Nanobody design against chloroplast 2-C-methyl-D-erythritol 2,4-cyclodiphosphate synthase

An aspartate, carrying its negative charge among mostly uncharged loop residues, marked this site on the chloroplast 2-C-methyl-D-erythritol 2,4-cyclodiphosphate synthase of Streptophytina. The binder was a nanobody of 114 residues. All structures and changes in binding described here were computed from modelled interfaces, and none was measured.

Target sequence: MATSSTQLLLSSSSLFHSQITKKPFLLPATKIGVWRPKKSLSLSCRPSASVSAASSAVDVNESVTSEKPTKTLPFRIGHGFDLHRLEPGYPLIIGGIVIPHDRGCEAHSDGDVLLHCVVDAILGALGLPDIGQIFPDSDPKWKGAASSVFIKEAVRLMDEAGYEIGNLDATLILQRPKISPHKETIRSNLSKLLGADPSVVNLKAKTHEKVDSLGENRSIAAHTVILLMKK

Starting nanobody: QVQLVETGGGLVQPGGSLRLSCTASGFNFSIRNFTWYRQAPGKQRELVAVIGASPDSENYTDSVRGRFTISRDNTKNMVYLQMNSLKPEDTAVYYCNVNPLGSWGQGTQVTVSS

Here is the predicted structure of the unmutated complex.
């Protein structure tokens, strides 16, 4: 896997370091909210040009578009996970808050592992495609966007689906720096971005006991579980 | 091409103020996070302030909190750093950047002479 990186613009004595080849990847496609074929879908329509809509310049759809499930659950659960490599020369941004540190996340985004995993948890609870499919880098609307932009859109999608946040519990895993001085600021900012009462947003941080890249201060990870409630 | 150009540096006495400006082009400004860094002679470049795309998304390193204010104007594609109560320790070349990090510009020199 080729990594193009423009780091080391700093005049510093950096240890040259090649990487861990594992990049965060999209979660397994276990979706809640099953697509149920209706009788009409059994034909596997073609995006044929039946009506003038078919004559529009849009490709097909096919849409056979899978419709989102309409089964109404009073609660839906989502889980998110993200991990990023820590490298000198990058800012460390967690939950939208800059944390002073001698390294930060090397990523094609702002590297905010907490906000990325919260977005994926919301999308997963809604049964939607993951963050990379909903917000592709190929779309100028999303290319390079701050993670807070993705949070706002995920909340909008949640509202459109008729859900609001029940509660959320997130865990950060990193060896350094200490997060305890920043936890309330991060939690408060996350609550504000989500439009949620602070009492339903919980944040925990732990080390990895000096084990593997997380314990060796070479990566940072986050897990999030979220419960959504039908409005 | 992503392009960021810093202006507004200068020589100022301790306790004085300066306002730095950063003009950005070549990308979708309104959705990106921006940072100010500084580098004093012989030191590593350090983060000073960050501003995100959402309201109330500003943060600062401890040494400048309360004295510096970062802001942005999405209609002009500009980021600003208002620096008040300047100290000799604030002497450095100041750079703005965007997240994910782009190429570094020339920066703008701020000198606070005692």
């Amino acid at each position: 896997m080729a990594t193009s990186s423009t780091q080391l613009l700093l005049s510093s004595s950096s240890l040259f370091h090649s990487q861990i080849t594992k990049k965060p990847f999209l979660l397994p496609a276990t979706k809640i909210g099953v697509w149920r074929p209706k009788k009409s879908l059994s034909l596997s329509c073609r995006p044929s040009a039946s009506v003038s809509a078919a004559s529009s310049a849009v490709d097909v759809n096919e849409s056979v578009t899978s419709e989102k499930p309409t089964k109404t659950l009073p609660f839906r659960i989502g889980h998110g996970f993200d991990l990023h490599r820590l490298e000198p020369g990058y800012p460390l941004i967690i939950g939208g808050i800059v944390i002073p540190h001698d390294r930060g996340c090397e990523a094609h985004s702002d590297g905010d592992v907490l906000l990325h995993c919260v977005v994926d948890a919301i999308l997963g609870a809604l049964g939607l495609p993951d963050i990379g499919q909903i917000f592709p880098d190929s779309d100028p609307k999303w290319k390079g966007a701050a993670s807070s932009v993705f949070i706002k859109e995920a909340v909008r999608l949640m509202d459109e689906a008729g859900y609001e946040i029940g509660n959320l519990d997130a865990t950060l895993i990193l060896q350094r720096p200490k997060i305890s001085p920043h936890k309330e600021t991060i939690r408060s900012n996350l609550s504000k971005l989500l439009g949620a009462d602070p009492s339903v947003v919980n944040l925990k941080a732990k080390t990895h006991e000096k084990v593997d890249s997380l314990g060796e201060n070479r990566s940072i990870a986050a897990h999030t579980v979220i419960l959504l409630m039908k409005k | 091409q992503v392009q960021l150009v810093e202006t507004g540096g200068g020589l100022v006495q301790p306790g004085g103020s300066l306002r730095l400006s950063c003009t950005a082009s070549g990308f979708n400004f309104s959705i990106r996070n921006f940072t100010w860094y500084r580098q004093a002679p012989g030191k590593q470049r350090e983060l000073v302030a960050v501003i995100g795309a959402s309201p109330d998304s500003e943060n600062y390193t401890d040494s400048v909190r309360g004295r510096f204010t970062i802001s942005r104007d999405n209609t002009k594609n500009m980021v600003y750093l208002q620096m008040n109560s300047l100290k000799p320790e604030d002497t450095a070349v100041y750079y703005c950047n965007v997240n994910p990090l782009g190429s570094w510009g020339q920066g703008t020199q701020v000198t606070v002479s005692s």

Residues are numbered sequentially along each chain, without an antibody numbering scheme. The aspartate was the target's Asp110, and it met the binder's Asn33 and Asn99. The nanobody's first binding loop, CDR1, lay along target residues Gly144 to Val149. CDR2 reached the target's Val98 and Ser148, while CDR3 touched its Tyr90, His108, Ser109 and Gly144. Each trial altered the best design so far, called the working design, and was compared with it.

Trial 1. The binder's Asn99, a CDR3 residue resting against the target's Asp110, was changed to Leu. The substitution was predicted to be beneficial and entered the working design. Leucine stayed beside Asp110 and also reached the target's Pro91, while the nanobody settled differently and its Pro100 left the target's Gly144. A nonpolar side chain probably suited the proline ring better than an amide did.

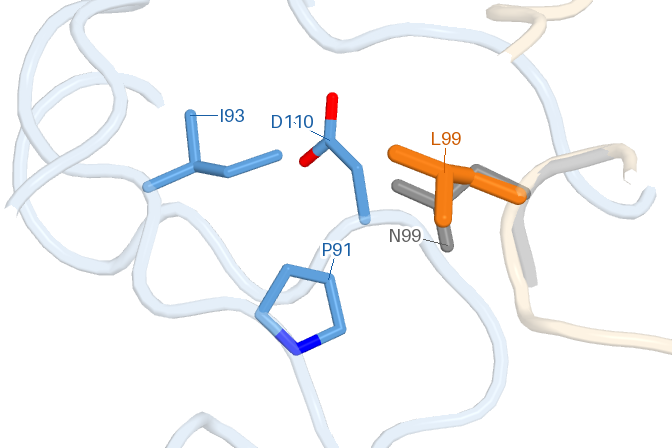
Asn99 to Leu near target Pro91, Ile93 and Asp110, with the old binder laid onto the new pose, the old side chain gray, the new one orange and target residues blue. Each close-up shows one of several predicted models, with close polar atoms joined by dashes; the description keeps to bonds found in a majority of the models.

Trial 2. Two binder substitutions came together: Asn59 to Arg in CDR2 and Leu101 to Arg in CDR3. Asn59 had by then only grazed the target's Val98, and Leu101 lay against its Pro91. Predicted affinity was higher, and both were kept. In a readjusted complex, Arg59 leaned on Val98, and Arg101 lay against the target's Tyr90, hydrogen-bonding to it and to the backbone of Gly89. The binder's Pro100 also regained Gly144. Arginine offers both a long stem for packing and hydrogen-bond donors, which may explain the gain, although neither substitution was tested alone.

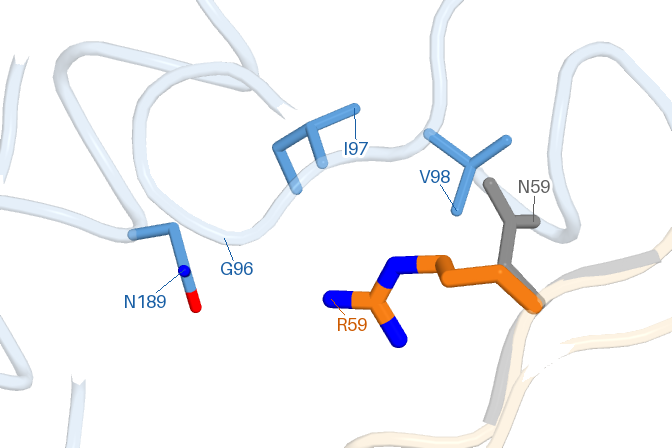
Asn59 to Arg near target Gly96, Ile97 and Val98, with the old binder laid onto the new pose.

Trial 3. The binder's Leu99, in contact with the target's Pro91 and Asp110, became Phe. This variant was predicted to bind more weakly, so leucine stayed. The ring kept both neighbours and added the target's Ile93, but the nanobody moved, and its Arg101 lost the bond to Gly89 and the packing against Tyr90. The extra bulk seemed to buy a local contact at the expense of the rest of CDR3.

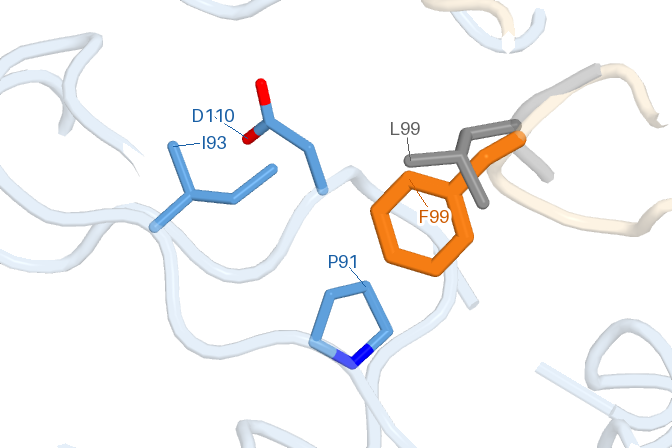
Leu99 to Phe near target Pro91, Ile93 and Asp110, with the old binder laid onto the new pose.

Trial 4. Gly102 to Ser altered a binder CDR3 position that had no stable contact with the target. The change was predicted to be neutral and was not adopted. Serine made no lasting contact either, so its small side chain presumably had little to gain or disturb.

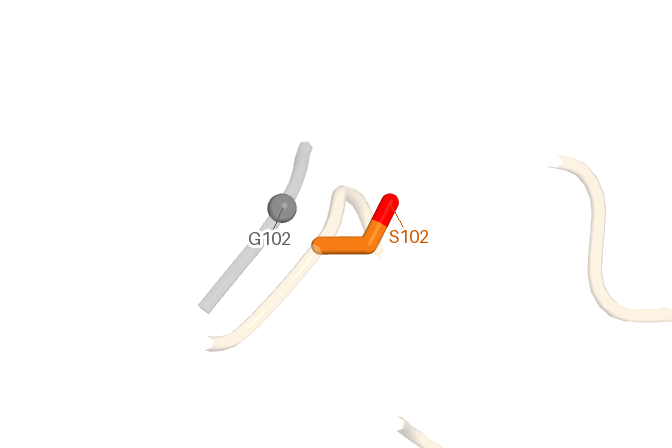
Gly102 to Ser, with no target residue near enough to be drawn.

Trial 5. The binder received Asn33 to Tyr in CDR1, Arg59 back to Asn, and Gly102 to Ser. Asn33 had hydrogen-bonded to the target's Asp110 and touched it and Ala146; Arg59 had rested on Val98, and Gly102 had no partner. The combination was predicted to be advantageous, and all three were carried forward.

Tyr33 gave up the hydrogen bond but spanned the target's Ile93, Asp110 and Ala146. Asn59 bonded to the backbone of Val98 while still touching that residue, and Ser102 remained free. Elsewhere, the binder's Val50 gained the target's Pro91, and its Pro100 lost Gly144. Since Ser102 alone had been neutral, the likelier sources of the gain were the broad aromatic contact and the backbone bond, whose shares could not be separated.

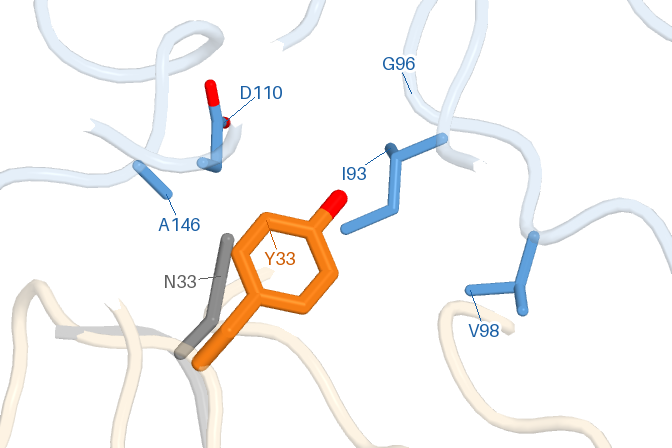
Asn33 to Tyr among target Ile93, Gly96, Val98, Asp110 and Ala146.

Trial 6. In the binder's CDR1, Asn28 went to Ile and Arg32 to Lys. Asn28 had brushed the target's Pro140 and Lys141, while Arg32 lay against Gly144 and bonded to its backbone. Predicted affinity was lower, and the pair was dropped. Ile28 settled against Pro140, Lys32 still touched Gly144 but bonded to the backbone of Lys143 instead, and the binder's Pro100 recovered Gly144. Lysine kept the charge but may have fitted this backbone less well than arginine's flat guanidinium group; the contacts gave no clear explanation.

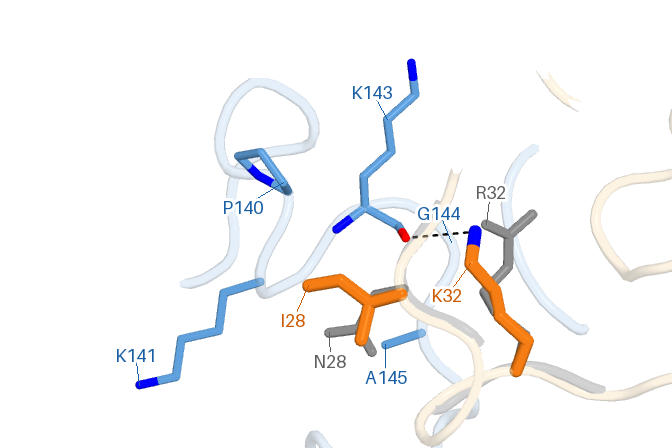
Arg32 to Lys and Asn28 to Ile beside target Pro140, Lys141, Lys143, Gly144 and Ala145.

Trial 7. The binder's Pro100, which sat against the target's His108 and Ser109, was replaced by Thr. The substitution was predicted to be severely damaging and was discarded. The nanobody could no longer be placed reliably, so no new contacts could be read. Proline restricts the backbone as well as supplying a packing surface, and CDR3 may have needed both properties.

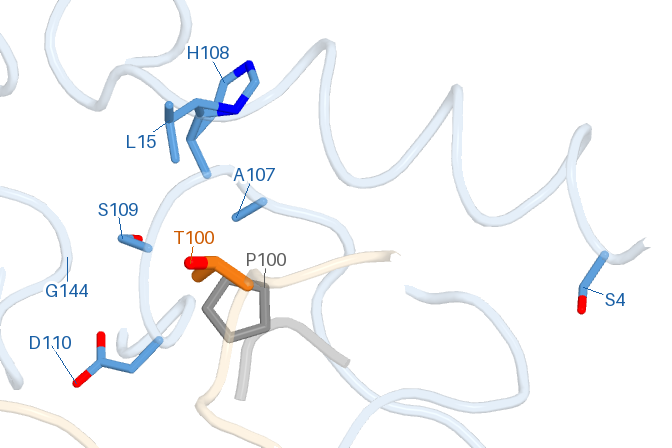
Pro100 to Thr near target Ala107, His108, Ser109, Asp110 and Gly144.

Trial 8. Asn28 to Thr, Arg32 to His and Pro100 to Gly were combined in the binder. The old residues had, respectively, skimmed the target's Pro140 and Lys141, bonded to Gly144, and rested on His108 and Ser109. Together the changes were predicted to be deleterious, and none was kept. Thr28 found no consistent partner, His32 preserved the Gly144 contacts, and Gly100 only grazed the target's Ala107, His108 and Ser109. The binder's Arg101 lost its bonds to Gly89 and Tyr90, and its Ser54 lost one to Ser148. A looser CDR3 was a plausible cause, though not an isolated one.

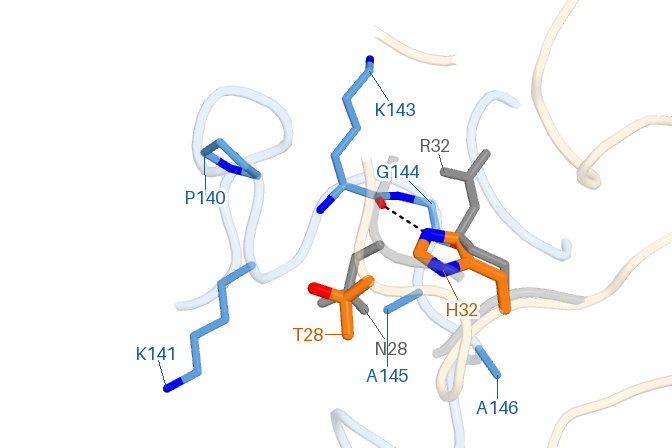
Arg32 to His and Asn28 to Thr along target Pro140, Lys141 and Lys143 to Ala146.

Trial 9. The binder's Leu99, still against the target's Pro91 and Asp110, was shortened to Val. The variant was predicted to bind more tightly and became the working design. Val99 touched only Asp110, but the binder's Pro100 returned to Gly144, and its Asn59 gained the target's own Pro100. The bond from binder Ser54 to target Ser148 was lost. Taken with the Asn, Leu and Phe results, this suggested that position 99 favored a compact nonpolar residue that let its neighbours seat well.

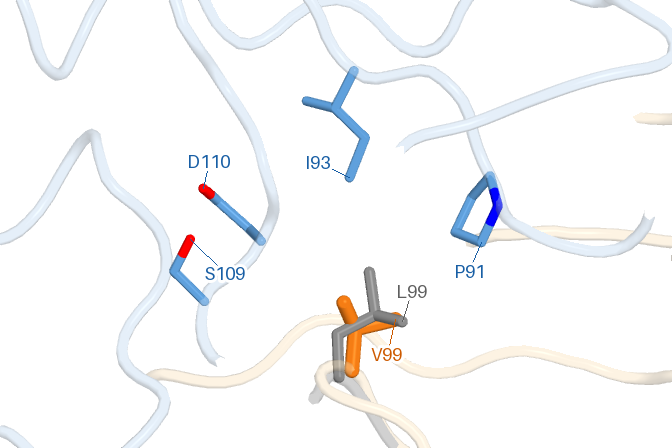
Leu99 to Val near target Pro91, Ile93, Ser109 and Asp110.

Trial 10. The binder's Arg32, bonded to the target's Gly144 backbone, became His, and its Pro100, touching His108, Ser109 and Gly144, became Gly. Weaker binding was predicted, and the working design stood. His32 bonded to the backbones of the target's Lys143 and Gly144 and touched Ala145, but Gly100 made only glancing contact with Ala107 to Ser109. The binder's Arg101 abandoned Gly89 and Tyr90 for Lys143. The new bonds apparently did not compensate for the rearranged CDR3.

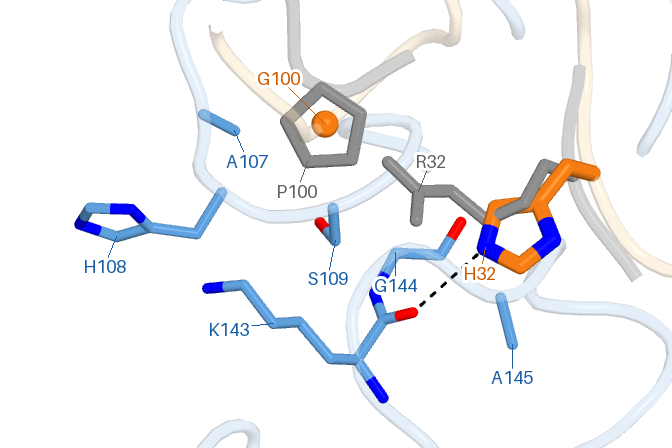
Arg32 to His and Pro100 to Gly near target Ala107 to Ser109 and Lys143 to Ala145.

Trial 11. Ile31 to Tyr in the binder's CDR1 was paired with Pro100 to Gly. Ile31 had nestled against the target's Ala145 and Val149 and shared a backbone-to-backbone hydrogen bond with Ala146, while Pro100 met His108, Ser109 and Gly144. Predicted affinity was far lower, and both were rejected. No dependable binding arrangement emerged, perhaps because two contact loops had been disturbed at once.

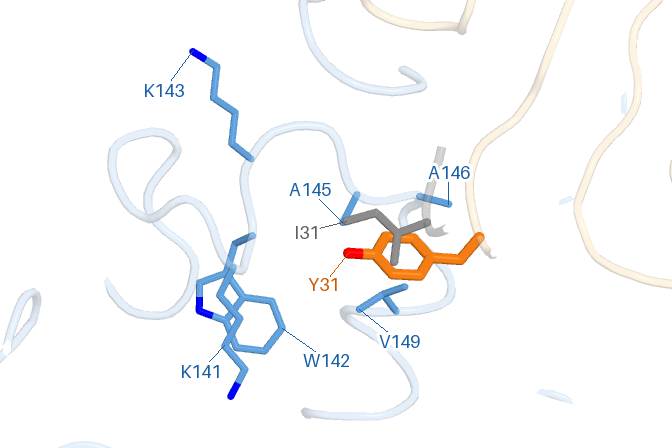
Ile31 to Tyr near target Lys141 to Lys143, Ala145, Ala146 and Val149.

Trial 12. Ile31 to Tyr and Pro100 to Gly were joined by Phe34 to Met in the binder's CDR1. Ile31 and Pro100 began with the contacts just described, and Phe34 had no regular target partner. This set was predicted to be strongly deleterious and was set aside. The nanobody sat differently, with Tyr31 holding the target's Ala146 and Val149 but losing Ala145. Met34 made no steady contact, Gly100 scarcely reached Ala107 to Ser109, and the binder's Arg101 let go of Gly89 and Tyr90. Methionine seemingly did little to offset the other changes.

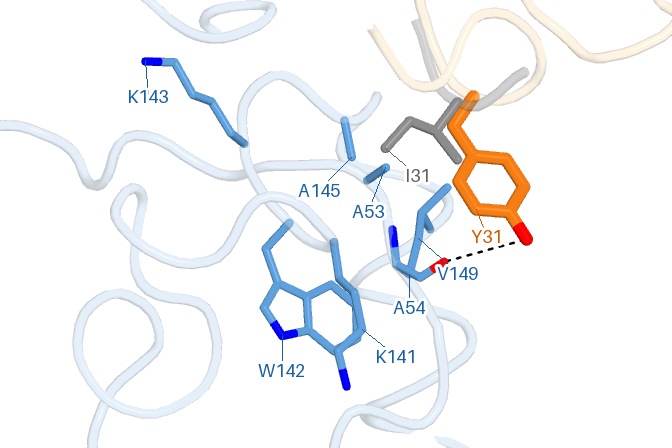
Ile31 to Tyr near target Lys141 to Lys143, Ala145 and Val149.

Trial 13. Ile31 to Tyr was tried alone, at the binder position touching the target's Ala145, Ala146 and Val149. It was predicted to be damaging, and isoleucine remained. Tyrosine kept the same partners and the backbone bond, so the contacts did not account for the loss. A branched aliphatic side chain may simply have fitted this small nonpolar patch better than a ring.

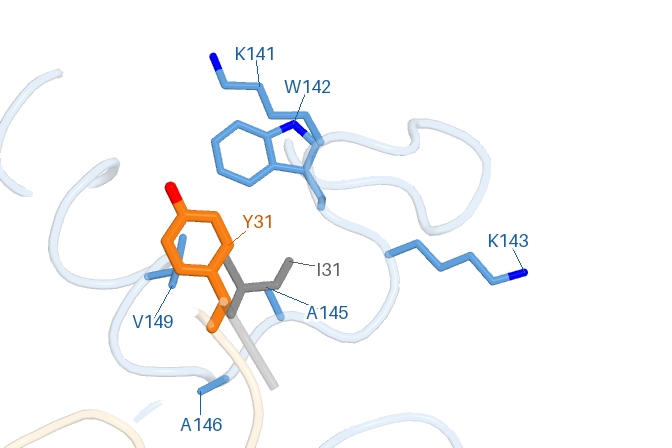
Ile31 to Tyr on its own, beside target Lys141 to Lys143, Ala145, Ala146 and Val149.

Trial 14. In the binder's CDR2, Ser54 went to Asp and Glu58 to Thr. Ser54 had lightly touched the target's Ser148, and Glu58 had no persistent contact. The variant was predicted to bind much more weakly and was not retained. Neither new residue engaged the target, and the binder's Tyr33 lost contact with Asp110. These small differences left so large a drop unexplained, although an indirect effect on loop shape was possible.

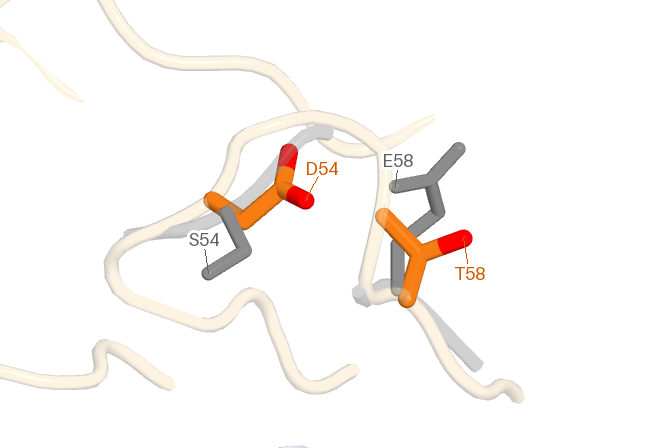
Ser54 to Asp and Glu58 to Thr, with the old binder laid onto the new pose and no target residue near enough to be drawn.

Trial 15. The binder took Asn28 to Ile, Ile31 to Tyr and Pro100 to Gly. Asn28 had grazed the target's Pro140 and Lys141, Ile31 had met Ala145, Ala146 and Val149, and Pro100 had touched His108, Ser109 and Gly144. Predicted affinity fell sharply, leaving the working design unchanged. Ile28 leaned on Lys141 and Tyr31 kept isoleucine's contacts, but Gly100 only skimmed Ala107 to Ser109, and the binder's Arg101 again lost Gly89 and Tyr90. That loss accompanied Gly100 wherever contacts could be read and was absent with Tyr31 alone, suggesting that proline helped position the neighbouring arginine.

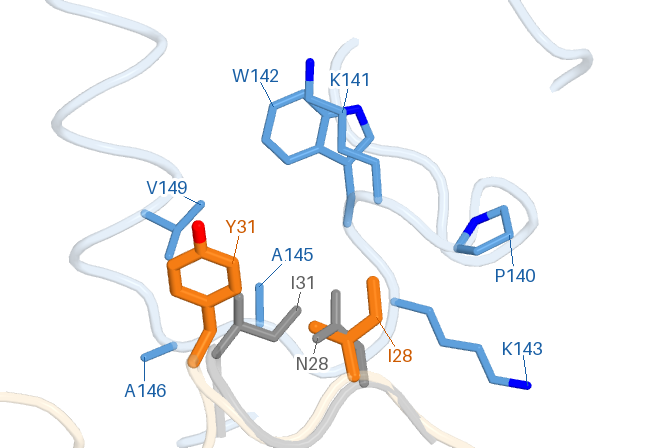
Ile31 to Tyr and Asn28 to Ile near target Pro140 to Lys143, Ala145, Ala146 and Val149.

The best design overall came from trial 9. It differed from the start by Asn33 to Tyr, Asn99 to Val, Leu101 to Arg and Gly102 to Ser. Its interface was modelled with confidence, and it was predicted to bind far more tightly than the starting nanobody.

Final nanobody: QVQLVETGGGLVQPGGSLRLSCTASGFNFSIRYFTWYRQAPGKQRELVAVIGASPDSENYTDSVRGRFTISRDNTKNMVYLQMNSLKPEDTAVYYCNVVPRSSWGQGTQVTVSS

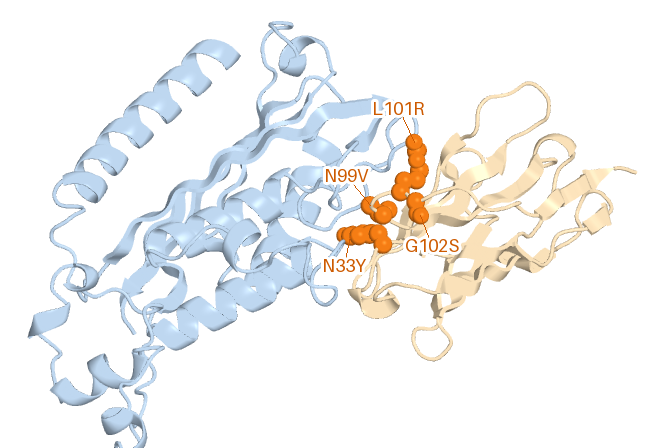
The whole final complex, with the target pale blue, the binder pale orange and side chains differing from the start shown as orange spheres.

For this target, the predictions favored close nonpolar packing combined with hydrogen bonds to loop backbone. In CDR3, the binder did best with compact Val99 beside the target's Asp110, rigid Pro100 against His108, Ser109 and Gly144, and Arg101 bonding to Gly89 and Tyr90. In CDR1, the favored residues were aliphatic Ile31 at the target's Ala145 and Val149, Arg32 at the Gly144 backbone, and aromatic Tyr33 across Ile93, Val98, Asp110 and Ala146. The binder's Val50 and Asn59 held the target's Val98, while framework residues Tyr37 and Leu47 met Gly89 and Pro91, respectively. Support for Arg32, Tyr33, Asn59 and Arg101 came only from combined substitutions, and position 102 accepted Gly or Ser.

The predictions argued against replacing the binder's Pro100, putting Phe at 99 or Tyr at 31, and pairing Asp54 with Thr58. They also disfavored added contacts that came at the cost of Arg101's hold on the target's Gly89 and Tyr90.